Researcher: The target is a bacterial cupin type-2 domain protein, and the site mixes greasy and aromatic side chains with charged ones, mostly basic. How can a nanobody cover the former while satisfying the latter?

The target sequence: MILDFNKMPTLKWANFRGGEKDTVVRMYKDTDNRIMFMKLEPGASIGYHRHEDCSEIMYILQGVASAVYDGVEEELQAGMCGYCPKGHSHGMANKGEEDLVFFSVVSEHGAPGGAQEERSRVQNADENKKKKGDTL

The starting nanobody: QVQLVETGGGLVQPGGSLKLSCAASGSVDEIYIVGWYRQAPGKQRELVATMQLGGITYSEDSVKGRFTISRDNAKNTVYLQMNSLKPEDTAVYYCNAEGPNDPDIQYWGQGTQVTVSS

Folding the sequences together gives this model.
């Protein structure tokens, strides 16, 4: 099976996870995975967040990611892979001058229907997203 | 806000067909992924089928070739055509949509009962 991201609609996720500016995304989702081609322009970020029932990989194709993993600052360059295991927290920002482009997979490890539980947490945490976004 | 309302559930004999509808309302312009989930008594909720903006679809192996997801954009309505129904398809069927600007925000309908029995 081939996923051709060039044939997928482009989405813009404003202030994703309480970050800055837009996360530009093309994606495919099934039961097991969310598979994404992602871009952060200079000054954009994905806010710090926890993966309860999933894990995430992020392979850097272009640019430099200023990341945080369980409160520890990390720098990811092209050719590096960030990994956030289930039950851990991370975020990333583009503090550089060029576009940050990366490939990402979110692998599902939770029970089916966990999306409803995650929805409740997101709604309760929306005020907290702004505070956490400020610290990143 | 997005509201989802499922209709079209009911009682049907084995081998029969049903067509479920999910009408979306509210801030619907940028819903990227819509889907159908089901939950049988005593079981966990499971994904049945999804449709993404751009026409990409997914169907779980247990329903592949029997269930077809389709969309009427003018009515903001998603359908699940269910053919060759089996007793194992008996469940409450839920419509789901991801938020247009945040996939962590998810919308659920209240569900519609499908019962496959003689």
């Amino acid at each position: 099976m081939i996923l051709d991201f060039n044939k997928m609609p482009t989405l813009k996720w404003a202030n994703f996870r309480g970050g800055e500016k837009d996360t530009v995304v093309r994606m495919y989702k099934d039961t097991d995975n969310r598979i994404m081609f992602m871009k952060l322009e200079p000054g954009a970020s994905i806010g710090y967040h926890r993966h309860e029932d999933c894990s995430e990989i992020m392979y850097i194709l272009q640019g430099v990611a200023s990341a945080v993993y369980d409160g520890v600052e990390e720098e990811l360059q092209a050719g590096m892979c960030g990994y956030c295991p289930k039950g851990h927290s991370h975020g990333m920002a583009n503090k550089g001058e060029e576009d940050l482009v990366f490939f990402s997979v979110v692998s599902e490890h939770g029970a089916p229907g966990g999306a409803q539980e995650e929805r409740s947490r997101v709604q309760n945490a929306d005020e907290n997203k702004k505070k956490k976004g400020d610290t990143l | 806000q997005v509201q989802l309302v499922e209709t079209g559930g009911g009682l049907v004999q084995p081998g029969g067909s049903l067509k479920l509808s999910c009408a979306a309302s509210g801030s619907v312009d940028e819903i990227y992924i819509v889907g159908w989930y089901r939950q049988a008594p005593g079981k966990q909720r499971e994904l049945v089928a999804t449709m993404q903006l751009g026409g990409i679809t997914y169907s779980e192996d247990s329903v592949k070739g029997r269930f077809t997801i389709s969309r009427d954009n003018a009515k903001n309505t998603v359908y699940l055509q269910m053919n060759s129904l089996k007793p194992e398809d008996t469940a409450v069927y839920y419509c789901n949509a991801e938020g247009p600007n945040d996939p962590d925000i998810q919308y659920w309908g209240q569900g519609t009962q499908v019962t496959v029995s003689s």

Modeller: All structures and outcomes here are computed, and none has been checked by experiment. Numbering is sequential along each chain, with no antibody scheme.

Initially, binder Tyr32 in CDR1 rests on target Pro9, Leu11 and Met27, while CDR2 covers target Met8, Pro9, Tyr28 and Asp30. In CDR3, Glu98 forms salt bridges with target Lys29 and Arg34, Asp104 pairs with target Arg17, and Pro103 lies against target Trp13 and Phe16.

Researcher: Each round modifies the best design so far. What do I56L and N101Y do?

Modeller: The modelled interaction gets stronger, so both stay. The pose shifts, and Leu56 in CDR2 keeps target Tyr28 but leaves Met8. Tyr101 in CDR3 only grazes target Lys12, Trp13 and Ala14, as asparagine did. These contacts don't explain the gain.

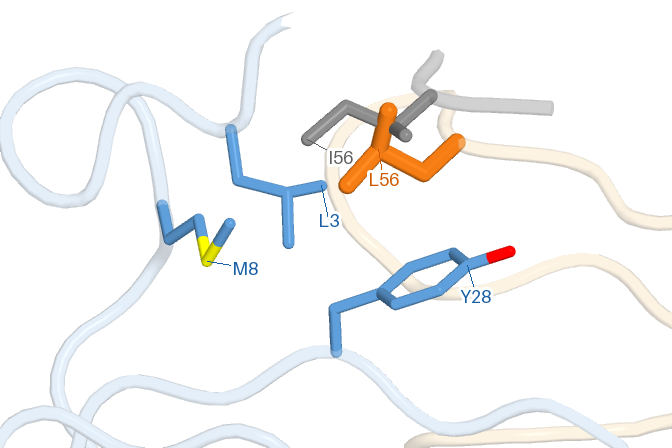
I56L near target Leu3, Met8 and Tyr28, with the old side chain gray, the new one orange and target residues blue. Throughout, dashed lines are the polar contacts of just the one model drawn; the text counts only contacts that most of the models share.

Researcher: And L56A with Y101N?

Modeller: That is expected to reduce affinity. Alanine is probably too short to reach target Tyr28, and it finds no lasting contact. Asn101 skims the same residues as tyrosine.

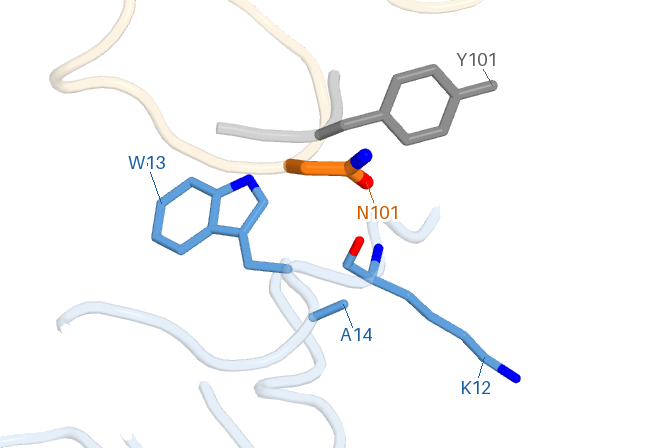
Y101N beside target Lys12, Trp13 and Ala14.

Researcher: What about Y101T and Q106K, both in CDR3?

Modeller: The modelled interaction gets weaker. Thr101 makes little contact. Lys106 gains a backbone hydrogen bond to target Arg121 but brings positive charge near target Lys29 and Arg34, so repulsion may contribute.

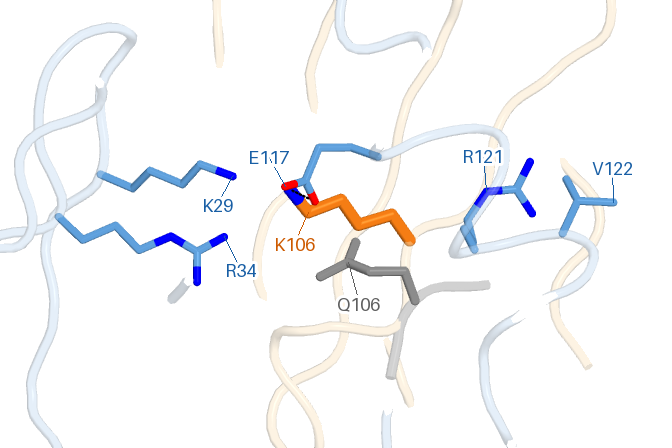
Q106K with target Lys29, Arg34, Glu117, Arg121 and Val122.

Researcher: How do P103R and I105Y fare?

Modeller: They are expected to reduce affinity sharply, and no reliable pose emerges. Ile105 had no stable contact, but Pro103 sat against target Trp13 and Phe16. Replacing its compact, rigid ring with a long cation may spoil that fit.

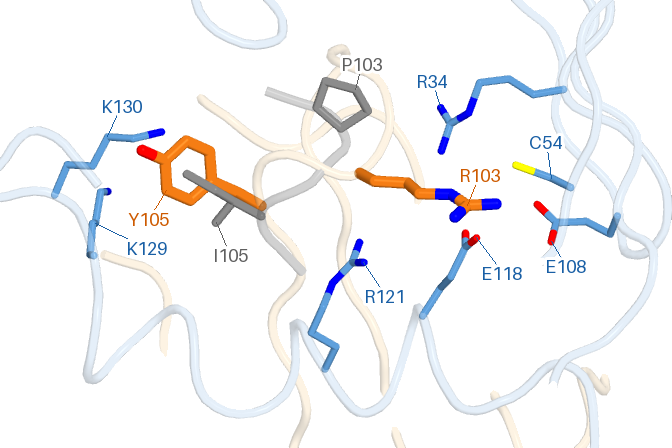
P103R and I105Y laid onto the earlier pose, with target residues including Arg34, Glu108 and Glu118.

Researcher: What happens with P100K and Y107H in CDR3?

Modeller: The modelled interaction strengthens, and both join the best design so far. Lys100 keeps proline's backbone hydrogen bond to target Trp13, while His107 loses tyrosine's faint touch on target Lys129. The pose moves, but neither residue adds a contact that explains the gain.

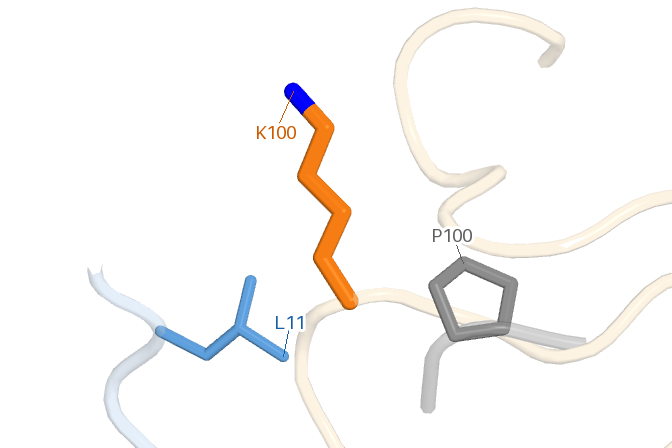
P100K beside target Leu11.

Researcher: And L53N with T57N in CDR2?

Modeller: A large drop in affinity is expected, with the binder's placement uncertain. Leu53 covered target Pro9, whereas Thr57 only brushed target Tyr28. Polar asparagine is plausibly a poor partner for proline's hydrocarbon ring.

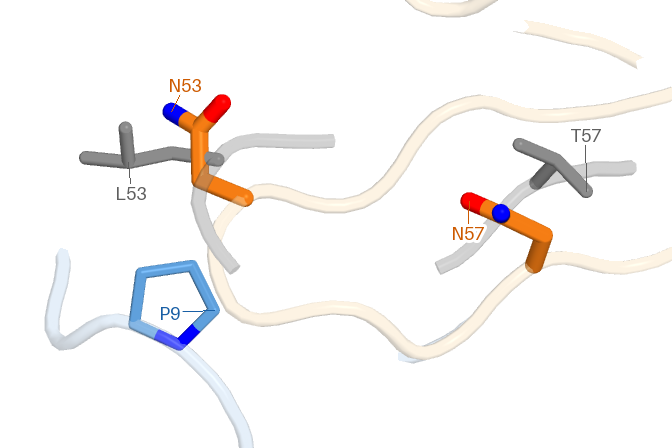
L53N and T57N, with target Pro9.

Researcher: What comes of Y101I and P103K?

Modeller: The modelled interaction becomes much weaker, again without a trustworthy pose. Tyr101's light contacts cannot be discounted, but this is another loss in which a cation replaces Pro103, suggesting that target Trp13 and Phe16 suit the proline.

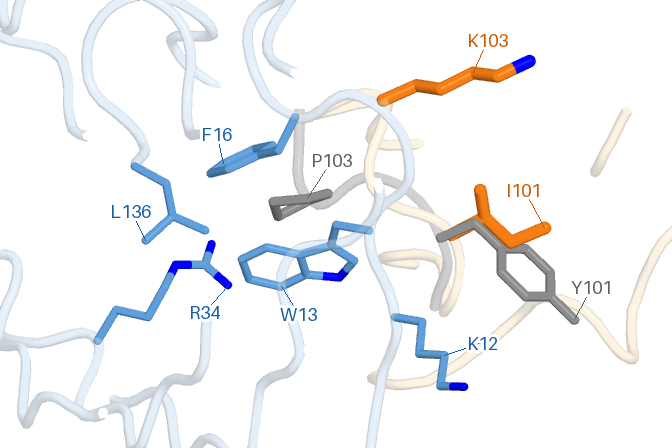
P103K and Y101I laid onto the earlier pose, with target residues including Lys12, Trp13 and Phe16.

Researcher: How about L56W and Y58V in CDR2?

Modeller: Expected affinity falls steeply. Leu56, by now against both target Met8 and Tyr28, gives way to a tryptophan that merely grazes target Ile2 and Leu3 in a shifted pose. Val58 loses tyrosine's packing on target Asp30 and Thr31. One side chain may be too bulky, the other too short.

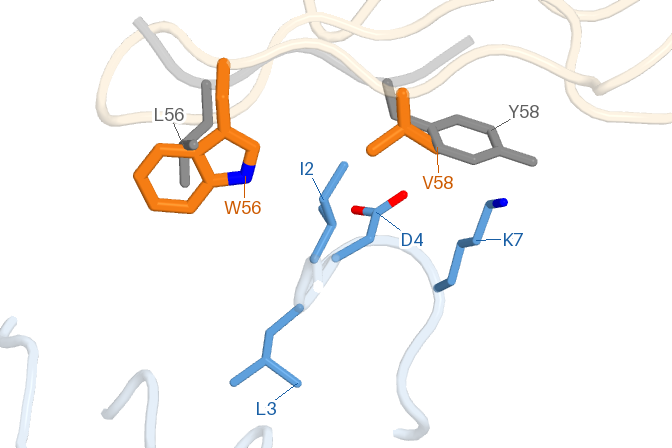
Y58V and L56W near target Ile2, Leu3, Asp4 and Lys7, with the old binder laid onto the new pose.

Researcher: What do K100V and D104W do?

Modeller: They greatly weaken the modelled interaction. Val100 keeps the backbone bond and adds packing on target Leu11, and Trp104 spreads over target Trp13, Phe16, Arg17, Arg34 and Gln116. But the salt bridge to Arg17 disappears, binder Tyr32 leaves target Pro9, and binder Pro103 leaves Phe16. The new packing apparently cannot compensate.

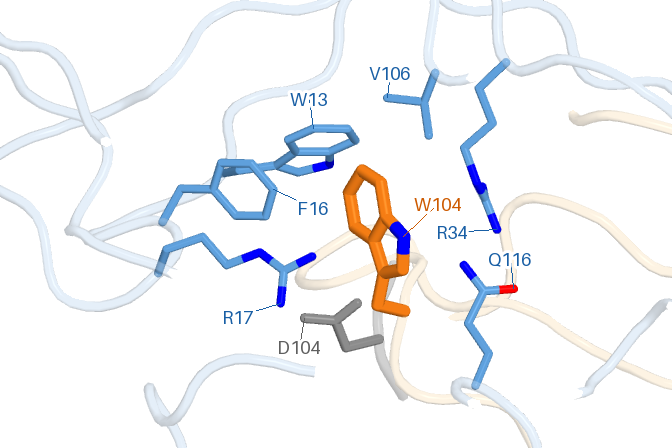
D104W with target residues including Trp13, Phe16, Arg17 and Arg34, with the old binder laid onto the new pose.

Researcher: And I33Y with I105N?

Modeller: Affinity is expected to be far lower, and no dependable pose is found. Ile33 in CDR1 lay against target Lys29, where a larger ring might not fit. Ile105 only skimmed target Lys132, though either substitution could be responsible.

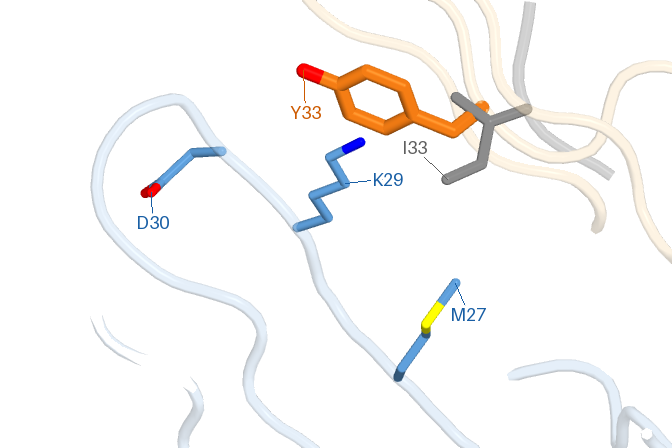
I33Y beside target Met27, Lys29 and Asp30.

Researcher: What about G99S and Q106H in CDR3?

Modeller: This pair is expected to enhance affinity and is carried forward. Residue 99 has no persistent contact before or after, and His106 brushes target Lys29 as glutamine did. Serine might restrict the loop's flexibility, but the contacts leave the gain unexplained.

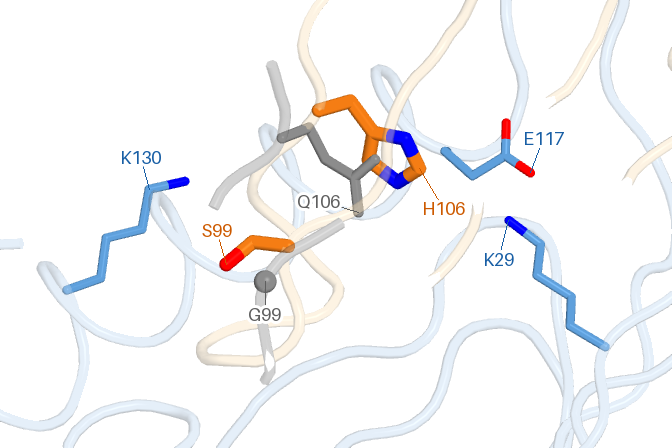
Q106H and G99S, with target Lys29, Glu117 and Lys130.

Researcher: How do L53I and Y101W turn out?

Modeller: The modelled interaction is much weaker. Ile53 still meets target Pro9, and Trp101 grazes the same residues as tyrosine, but binder Tyr32 loses Pro9. Perhaps shape matters around Pro9 as well as hydrophobicity.

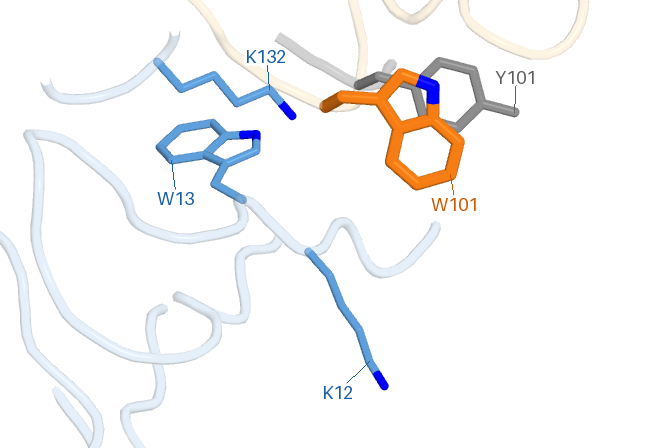
Y101W near target Lys12, Trp13 and Lys132.

Researcher: And Y101N with H106D?

Modeller: Lower affinity is expected. Asn101 stays peripheral, and although an acid might seem suited to target Lys29, Asp106 makes no lasting contact. The pose shifts and binder Glu98 loses its salt bridge to target Arg34, a possible cause.

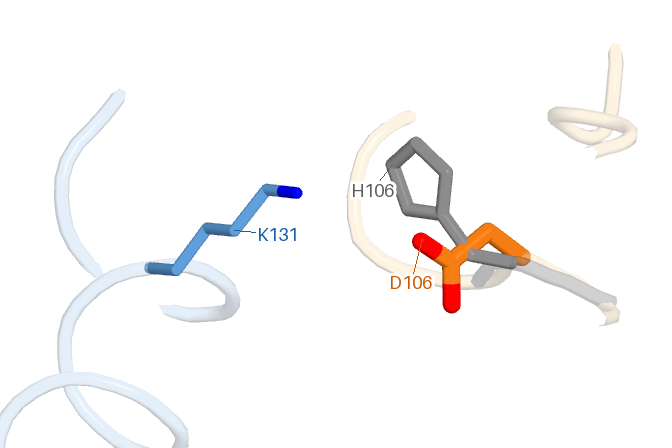
H106D and target Lys131, with the old binder laid onto the new pose.

Researcher: What about Y101F and I105F?

Modeller: The modelled interaction weakens. Phe101 only skims target Lys12 and Trp13. Phe105 gains packing on target Ala125, but binder Glu98 again parts from target Arg34, which may outweigh that gain.

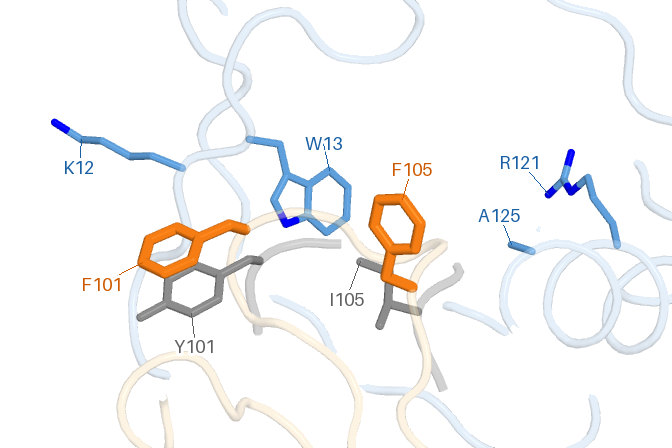
Y101F and I105F with target Lys12, Trp13, Arg121 and Ala125.

Researcher: What happens when D104W accompanies H106Y?

Modeller: A large reduction in affinity is expected. Trp104 packs broadly, and Tyr106 hydrogen-bonds to target Arg34. Yet, as in the earlier D104W round, the salt bridge to target Arg17 goes, along with binder Tyr32's contact with target Pro9 and binder Pro103's with target Phe16. That repetition implicates the tryptophan without isolating it.

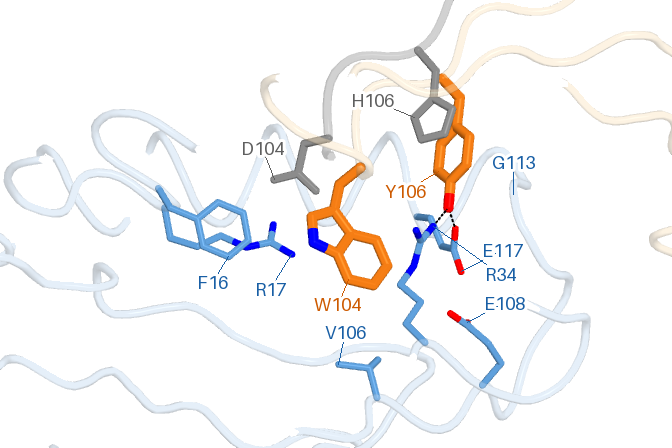
D104W and H106Y with target residues including Phe16, Arg17, Arg34 and Glu117.

Researcher: And G54V with Y101A?

Modeller: The modelled interaction gets far weaker. Val54 in CDR2 packs on target Pro9, which glycine scarcely reached, while Ala101 remains marginal. The added bulk may displace the binder, since its Gln52 loses a hydrogen bond to the backbone of target Met27 and its Glu98 loses target Arg34.

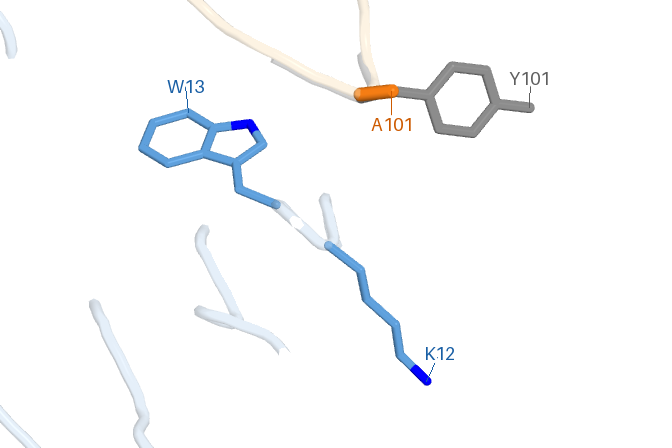
Y101A beside target Lys12 and Trp13.

Researcher: What do L56I and Y101D do?

Modeller: They are expected to reduce affinity greatly. Ile56 packs on target Met8 and Tyr28 as leucine did, and Asp101 grazes the same residues as tyrosine, so the contacts offer no explanation.

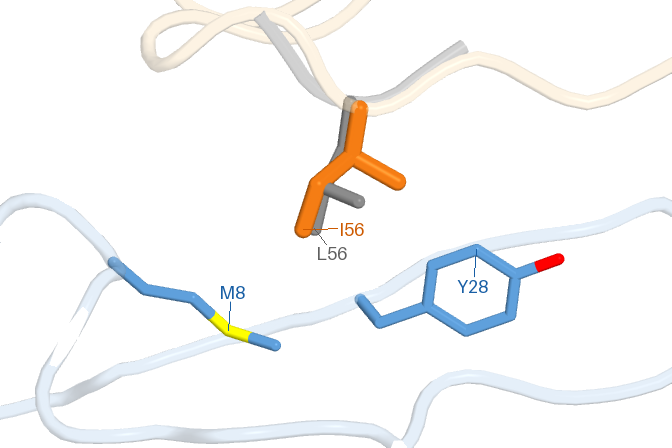
L56I with target Met8 and Tyr28.

Researcher: Which design is best overall?

Modeller: The one carrying I56L, G99S, P100K, N101Y, Q106H and Y107H. Its interface is confidently predicted, and its modelled interaction is far stronger than at the start. The substitutions came in pairs, so none earns individual credit.

Its sequence: QVQLVETGGGLVQPGGSLKLSCAASGSVDEIYIVGWYRQAPGKQRELVATMQLGGLTYSEDSVKGRFTISRDNAKNTVYLQMNSLKPEDTAVYYCNAESKYDPDIHHWGQGTQVTVSS

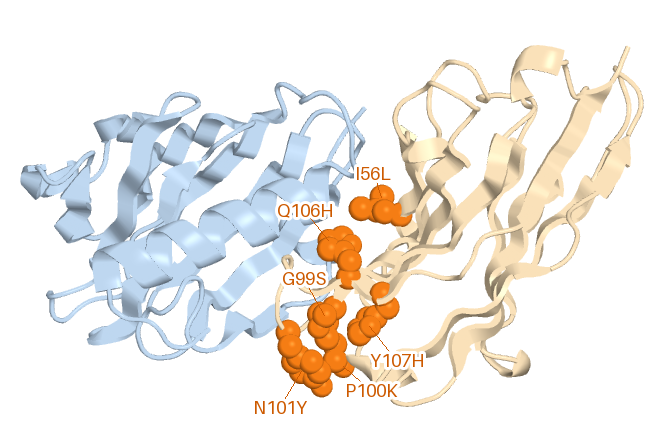
The final complex, with the target pale blue, the binder pale orange and side chains that differ from the start as orange spheres.

Researcher: So what does this target want from a binder?

Modeller: The predictions favor close-fitting nonpolar contacts alongside well-placed acids. Binder Tyr32 and Leu53 cover target Pro9, Ile33 meets target Lys29, Leu56 fits target Met8 and Tyr28, and Tyr58 reaches target Asp30 and Thr31. Compact Pro103 lies against target Trp13 and Phe16. Binder Glu98 and Asp104 pair with target Lys29, Arg34 and Arg17, while Gln52 and the backbone of residue 100 supply hydrogen bonds. Tyr101 also looks worth keeping despite its light contact, since every pair that replaces it fares worse.

With the caution that no substitution is isolated, the predictions argue against cations at 103, lysine at 106, extra bulk at 33, 54, 56 or 104, and shortened side chains at 56 or 58. Above all, they disfavor new packing that comes at the cost of an existing salt bridge.